A loop phenylalanine, set between a serine and two glycines, was the most distinctive residue of this site on a UrcA family protein from Alphaproteobacteria. The binder was a nanobody, numbered here sequentially along its chain rather than by an antibody scheme. All structures and binding outcomes were computed, not measured.

Target: MKKTVLLAGALLASLQSHAVTAQSLPRYDVKAHCREVAAFGGAFSESTMDGCMQMEQSAYDQLKRTFPDLSASMRKHCDEVASFGGHGSYSTLQGCIQMEQSSARRNAGTEFKY

Starting nanobody: QVQLVESGGGLVQAGGSLRLSCAASGYGVSLLNFGWFRQAPGKEREGVAAMLSNSKLLLYADSVKGRFTISRDKGKNTVYLQMDSLKPEDTATYYCAAMRNNIRIEPVLQWGQGTQVTVSS

This is the structural model for those sequences.
């Protein structure tokens, strides 16, 4: 009885931690974003809508794994970038994070020369 | 702060080609979303081509599809617009823009100053 309860408790905590981690991503209206993308240049494009939705889904799925490990300031900054003036885009969120991480690596190695 | 400088405009005969360049300068530039826009005399500025989500999605206005190609030189932070089979109706001032997430005209992080393209009959 005690061992079974401990195993069940550990499994629930693991699942809860993963679920909480997945829910830390901002919630964007991806369809609204992709409808605007699909209307670029006038006529609505179903193939562009489909491509946009696939790209957003791919970015979202990757971010679920990595977003919780980011600093709070990076999460906030890139959320502001990705959602400024509109519906938000997970592809833009992912791009912002990659840029910020790349720049942080460069800054760690950069020295000012007098 | 990003500065955008367009170049490559000029006078060309119908059926000819031009390649526009948009050089991004400044520090920490990650150009996630780029657009080329144009404005003909007496007309509103319109979208021509866009490169979204760090070059993963390319968009074109119907009027230029198949004739214009947007591309990027990641090493130099330069975005190009290759314009082939040019027509007199392509005559306009061409602008590049760094965009956040909305591909309509707004919101735009930064505009270039523009480069004139004139296509003669």
């Amino acid at each position: 009885m005690k061992k079974t309860v401990l195993l069940a408790g550990a499994l629930l905590a693991s699942l809860q931690s993963h679920a909480v981690t997945a829910q830390s991503l901002p919630r964007y209206d991806v369809k609204a974003h992709c409808r605007e993308v699909a209307a670029f240049g006038g006529a609505f494009s179903e193939s562009t809508m489909d491509g946009c939705m696939q790209m957003e889904q791919s970015a979202y799925d990757q971010l679920k794994r990595t977003f919780p490990d980011l600093s709070a300031s990076m999460r906030k900054h890139c959320d502001e970038v990705a959602s400024f003036g509109g519906h938000g885009s997970y592809s833009t969120l992912q791009g912002c994070i990659q840029m910020e991480q790349s720049s942080a690596r460069r800054n760690a190695g950069t020295e000012f020369k007098y | 702060q990003v500065q955008l400088v367009e170049s490559g405009g000029g006078l060309v005969q119908a059926g000819g080609s031009l390649r526009l360049s948009c050089a991004a300068s400044g520090y920490g530039v990650s150009l996630l979303n780029f657009g080329w826009f144009r404005q003909a005399p007496g007309k509103e500025r319109e979208g021509v081509a866009a490169m979204l989500s760090n070059s993963k999605l390319l968009l074109y206005a119907d009027s230029v599809k198949g004739r214009f190609t947007i591309s990027r030189d990641k090493g130099k932070n330069t975005v190009y617009l290759q314009m082939d089979s040019l027509k007199p109706e392509d005559t306009a001032t061409y602008y590049c823009a760094a965009m956040r997430n909305n591909i309509r005209i707004e919101p735009v992080l930064q505009w270039g100053q523009g480069t004139q393209v004139t296509v003669s009959s």

That phenylalanine was the target's F84, and the nanobody met it with R100 and P107 of CDR3. CDR2 lay against the target's V37, F40 and M55, and CDR1 against its G95, C96 and M99. Each trial altered the working design, meaning the best so far, and was compared with it.

Trial 1 was R100T, shortening the arginine that rested on the target's F84. Its predicted effect on binding was neutral, and it was not kept. Threonine still packed there, while the binder's N101 traded contact with the target's A82 for a hydrogen bond to T92. The positive charge was apparently dispensable.

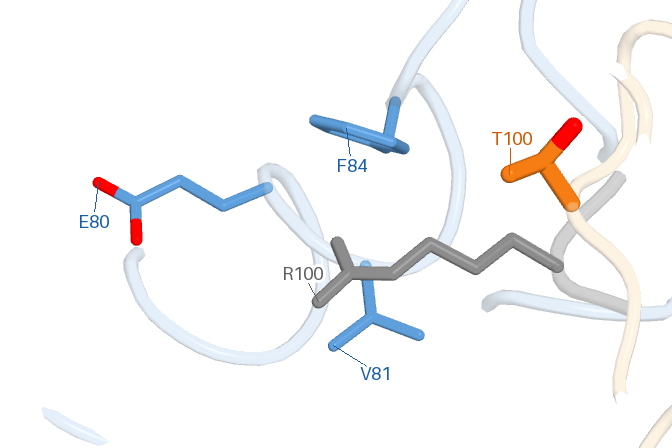
R100T beside the target's E80, V81 and F84, with the old side chain gray, the new one orange and target residues blue. Here and below, any dashes link polar atoms that lie close in one sampled model; only those that persist from model to model count as bonds in the text.

Trial 2 made R104L, at a CDR3 arginine with no lasting target contact. When it was introduced into the working design, predicted binding declined. No reliable pose emerged, and the contacts did not explain why.

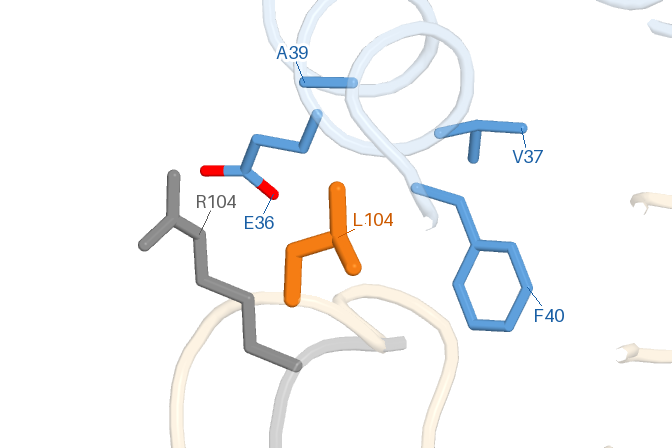
R104L near the target's E36, V37, A39 and F40.

Trial 3 paired S53H and L59P in CDR2. The serine had grazed the target's M55 and S91, and the leucine had packed on its V37 and F40. The pair was a predicted loss for binding, with no dependable placement. Proline removes a backbone hydrogen-bond donor and may have distorted the strand, though the histidine could also have contributed.

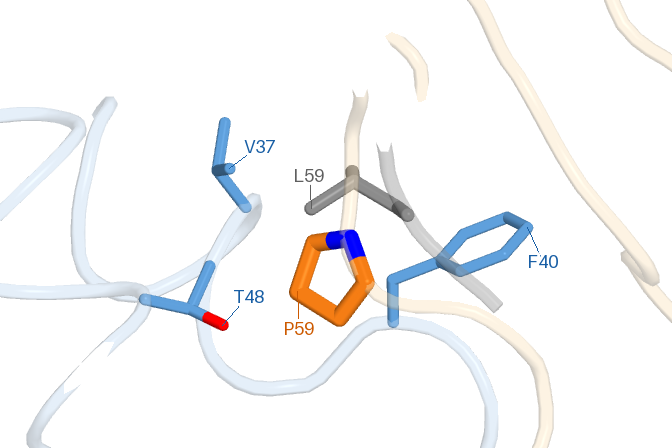
L59P laid onto the earlier pose, with the target's V37, F40 and T48.

Trial 4 combined K56G, at a lysine brushing the target's M55 and Q94, with R100S, at the arginine on its F84. In the model, these changes likely disfavored complex formation, and the pose became uncertain. Glycine may have loosened CDR2, but neither change was tested alone.

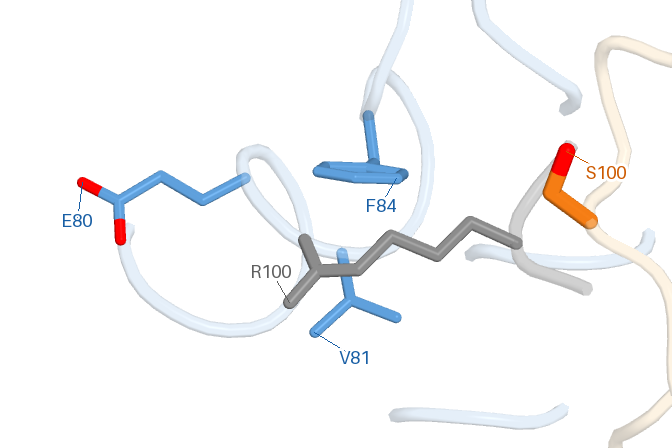
R100S beside the target's E80, V81 and F84.

Trial 5 looked at S53N, replacing the serine at the edge of the target's M55 and S91. The predicted call was reduced binding. The nanobody found no clear position, perhaps because the amide brought polar groups to satisfy and little surface for packing.

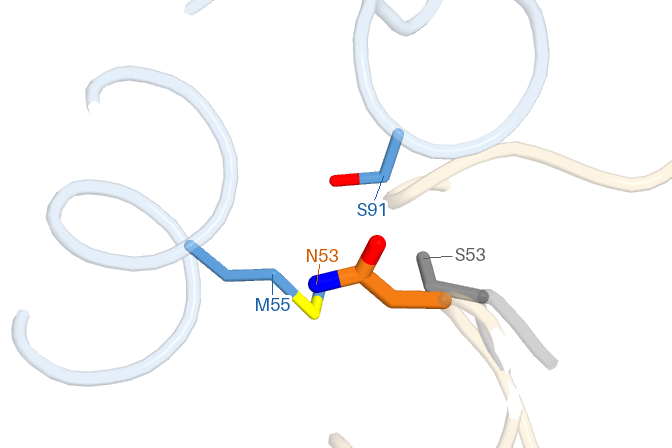
S53N laid onto the earlier pose, with the target's M55 and S91.

Trial 6 was P107K, removing the proline that lay on the target's F84 and G85. The computed effect on binding was neutral, so proline stayed. Lysine only skimmed G85. The binder's L109 reached the target's F84 and its L31 reached C96 and M99, while its L32 left G95 and C96 and its N101 left A82. Gains and losses seemed to cancel.

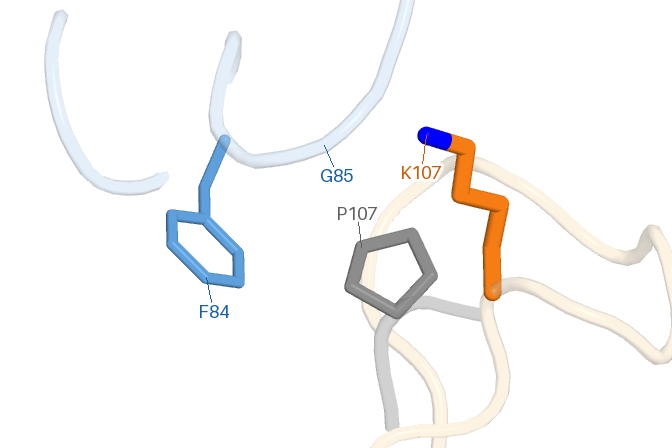
P107K beside the target's F84 and G85.

Trial 7 brought together V29W, L52V and K56T. The valine had lightly touched the target's M99, the leucine had packed on its V37, and the lysine had brushed its M55 and Q94. With these in the working design, modelled binding declined and no trustworthy pose remained. Crowding by tryptophan or the shorter reach of valine could each have mattered.

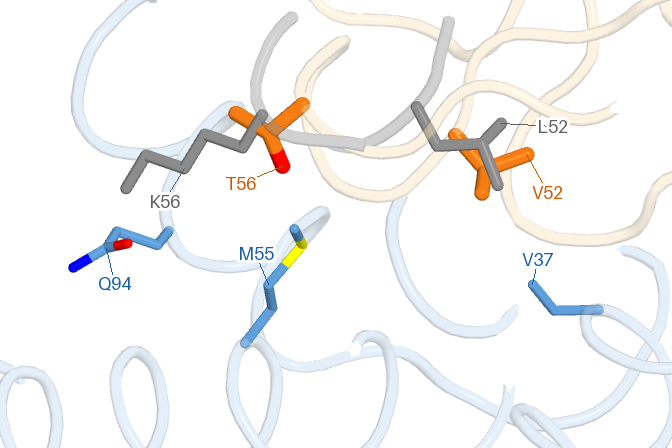
K56T and L52V with the target's V37, M55 and Q94.

Trial 8 made N33T in CDR1, where the asparagine just reached the target's T92. I read the prediction as a loss for binding, and the placement was unresolved. So faint a contact hardly explained that, although a branched side chain might have disturbed the loop.

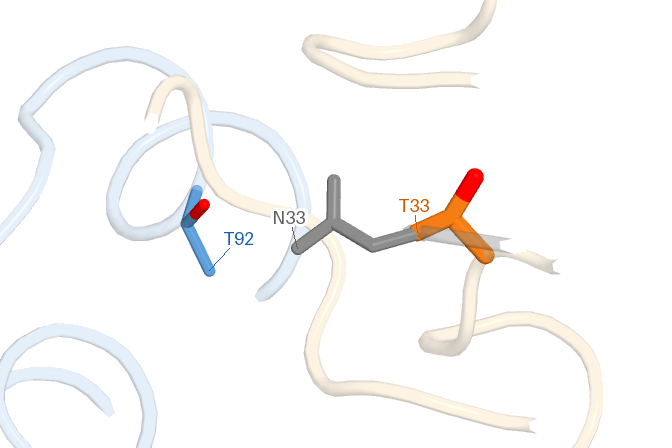
N33T laid onto the earlier pose, with the target's T92.

Trial 9 joined S53Y to R100S, replacing the serine near the target's M55 and S91 and the arginine on its F84. By prediction, the pair favored complex formation, and both were carried forward. Y53 hydrogen-bonded to the target's H33 and packed on H33, M55, S91 and T92, while S100 held on to F84. The binder's F37 also met the target's F40, and its N101 and N102 bonded to T92 and the G85 backbone, respectively. Tyrosine may have filled space that serine and asparagine could not, but it was never tested alone.

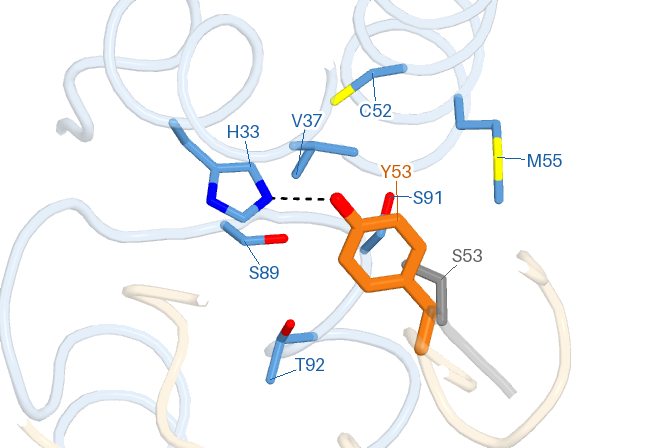
S53Y among the target's H33, V37, M55, S91 and T92.

Trial 10 returned to P107K, with the proline now resting only on the target's G85. The predicted call was enhanced binding, and lysine joined the working design. It made no persistent target contact. The binder's L31 gained the target's M99, while its L32 lost G95, C96 and M99. These contacts did not explain the gain, but a change that had been neutral evidently behaved differently in a new background.

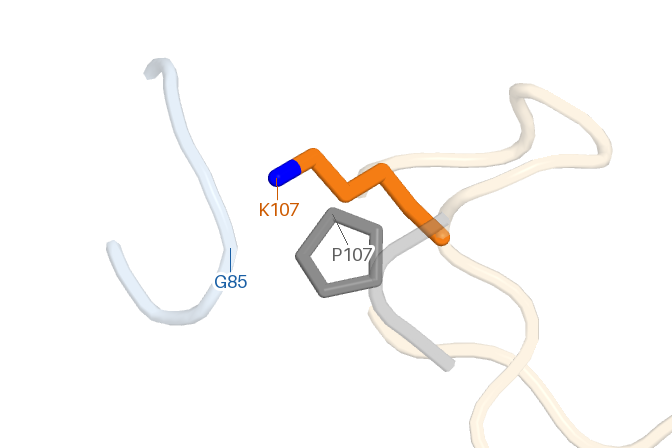
P107K near the target's G85.

Trial 11 was N54L, at a CDR2 asparagine that had no regular partner on the target. The predicted effect was favorable for binding, and the change was kept. Leucine settled on the target's T92, G95, C96 and M99, a largely nonpolar helix face where glycine leaves room for a visiting side chain. Burying that surface was the likely benefit. The binder's S55 gained the target's S91, and its N101 added bonds to the backbone of V81 and F84. In exchange, the binder's L52 left the target's V37, and Y53 lost its H33 bond and M55 packing.

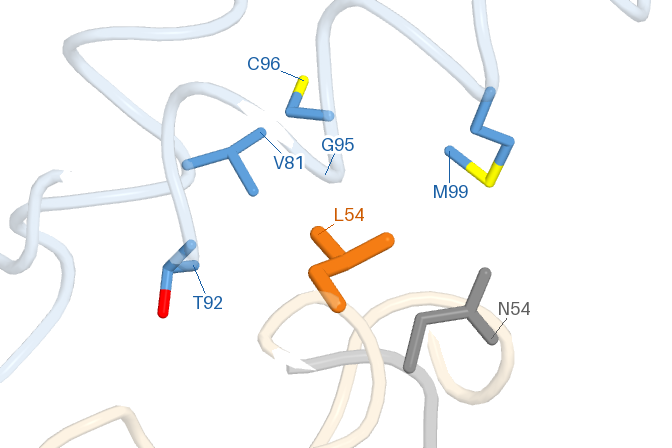
N54L with the target's V81, T92, G95, C96 and M99, the old binder laid onto the new pose.

Trial 12 combined L57D and R104D. The leucine had packed on the target's M55, and the arginine by now lay against its E36. When both entered the working design, predicted binding fell steeply. D57 still touched M55, but D104 had no stable contact and the binder's L109 left the target's F84. New framework hydrogen bonds to the target's F40, S45 and T48 did not compensate. One carboxylate beside a methionine and another near a glutamate were both plausible penalties.

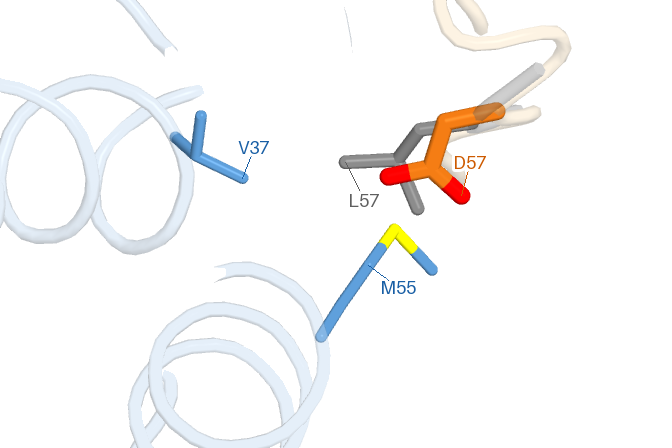
L57D beside the target's V37 and M55.

Trial 13 made I103L, at the CDR3 isoleucine on the target's V37 and F40. To my eye the prediction was a non-event for binding, and isoleucine stayed. L103 kept V37, lost F40 and bonded to E36 through its own backbone. With small contact gains elsewhere, the two isomers seemed to serve about equally.

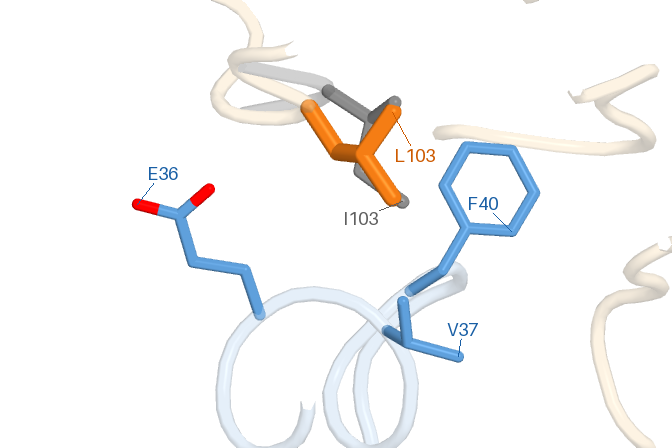
I103L beside the target's E36, V37 and F40.

Trial 14 combined S100T, N102S and I103L. The serine had packed on the target's F84, the asparagine had grazed its E36 and F84 to G86, and the isoleucine had covered its V37 and F40. Together they favored complex formation in the model, and all were retained. T100 packed on F84 and G85 and bonded to the G85 backbone. S102 hydrogen-bonded to E36, as did the backbone of L103, which packed on E36, V37 and F40. The binder's A61 also met the target's G41. Since I103L alone had been neutral, the gain probably needed at least one of the other changes.

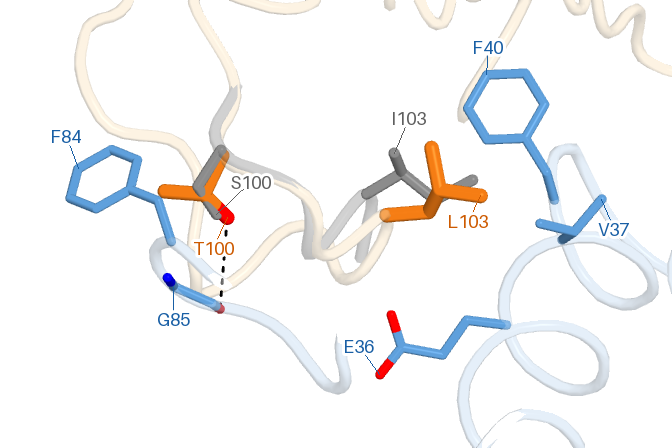
I103L and S100T with the target's E36, V37, F40, F84 and G85.

Trial 15 looked at L54A, N101F and K107T. The leucine had covered the target's T92, G95, C96 and M99, the asparagine had bonded to its backbone at V81, A82 and F84, and the lysine had skimmed its G85. The predicted call was sharply reduced binding, without a credible pose. Alanine offers little packing and a phenyl ring cannot replace an amide's hydrogen bonds, so either could have been responsible.

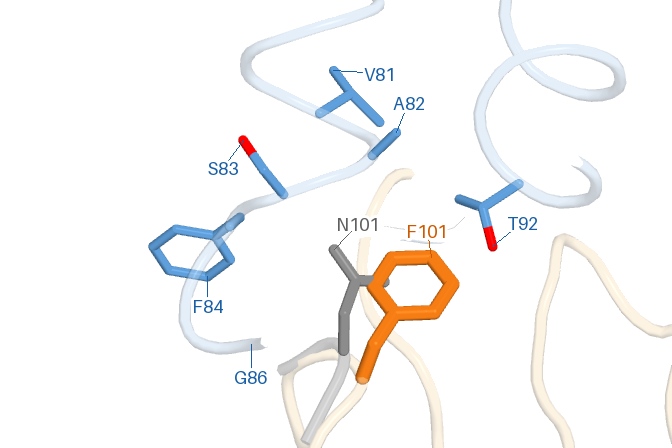
N101F laid onto the earlier pose, with the target's V81, A82, F84 and T92.

Trial 16 was A50S, L54R and S102L. The alanine had touched the target's F40, the leucine its helix around G95, and the serine had bonded to its E36. The computed effect was strongly unfavorable for binding, and no firm pose was found. Together, the changes put polar groups at nonpolar contacts and removed a hydroxyl from a polar one, a likely mismatch.

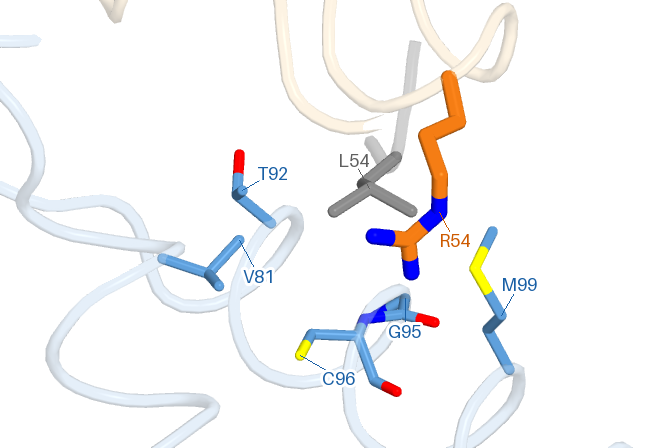
L54R laid onto the earlier pose, with the target's T92, G95, C96 and M99.

Trial 17 combined A50Y, L54H and L59Y, replacing side chains that lay, in turn, on the target's F40, its helix around G95, and its V37 and F40. With these introduced, predicted binding declined and the pose shifted. Y50 kept F40, but H54 held only C96 and M99, and Y59 only V37. Some contacts formed elsewhere, while those of the binder's L31, S55 and A61 went. The rings may have fitted less snugly than the aliphatic side chains.

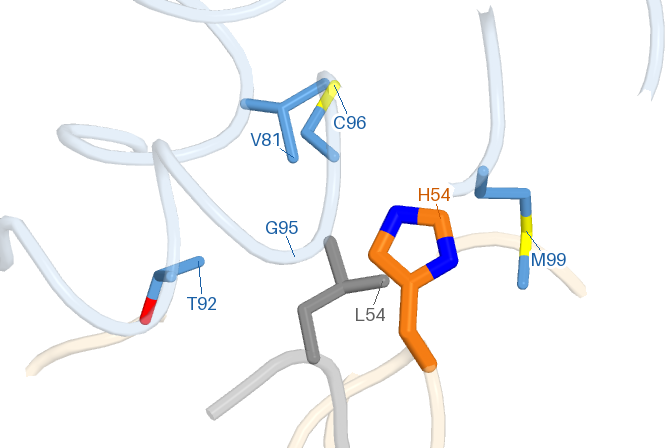
L54H with the target's T92, G95, C96 and M99.

The overall best was the design from trial 14, carrying S53Y, N54L, R100T, N102S, I103L and P107K. Its modelled interface was confident, and its predicted binding far exceeded that of the start.

Final nanobody: QVQLVESGGGLVQAGGSLRLSCAASGYGVSLLNFGWFRQAPGKEREGVAAMLYLSKLLLYADSVKGRFTISRDKGKNTVYLQMDSLKPEDTATYYCAAMTNSLRIEKVLQWGQGTQVTVSS

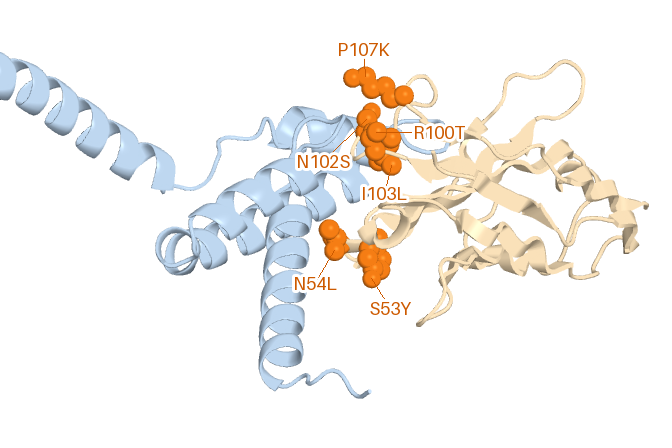
The final complex, with the target pale blue, the binder pale orange and side chains that differ from the start as orange spheres.

The predictions favored nonpolar packing combined with hydrogen bonds from CDR3. Leucine at binder position 54 suited the target's helix around G95, with L31 joining it on M99. The binder's F37, A50, L59 and L103 gathered on the target's F40, and its L57 covered M55. The target's F84 loop was best served by a small hydroxyl side chain at binder position 100, an amide at 101 and leucine at 109. The target's E36 paired with serine at binder position 102, the backbone of 103 and arginine at 104. The binder's Y53 and K107 arrived in favorable trials, though neither had a firm contact in the final model.

The changes to avoid on predicted grounds were S53N, N33T and R104L, each unfavorable alone. With less certainty, because they came in combinations, the predictions also argued against acids at binder positions 57 and 104, small or polar residues at 54, proline at 59, rings at 50 and 59, and nonpolar replacements at 101 and 102.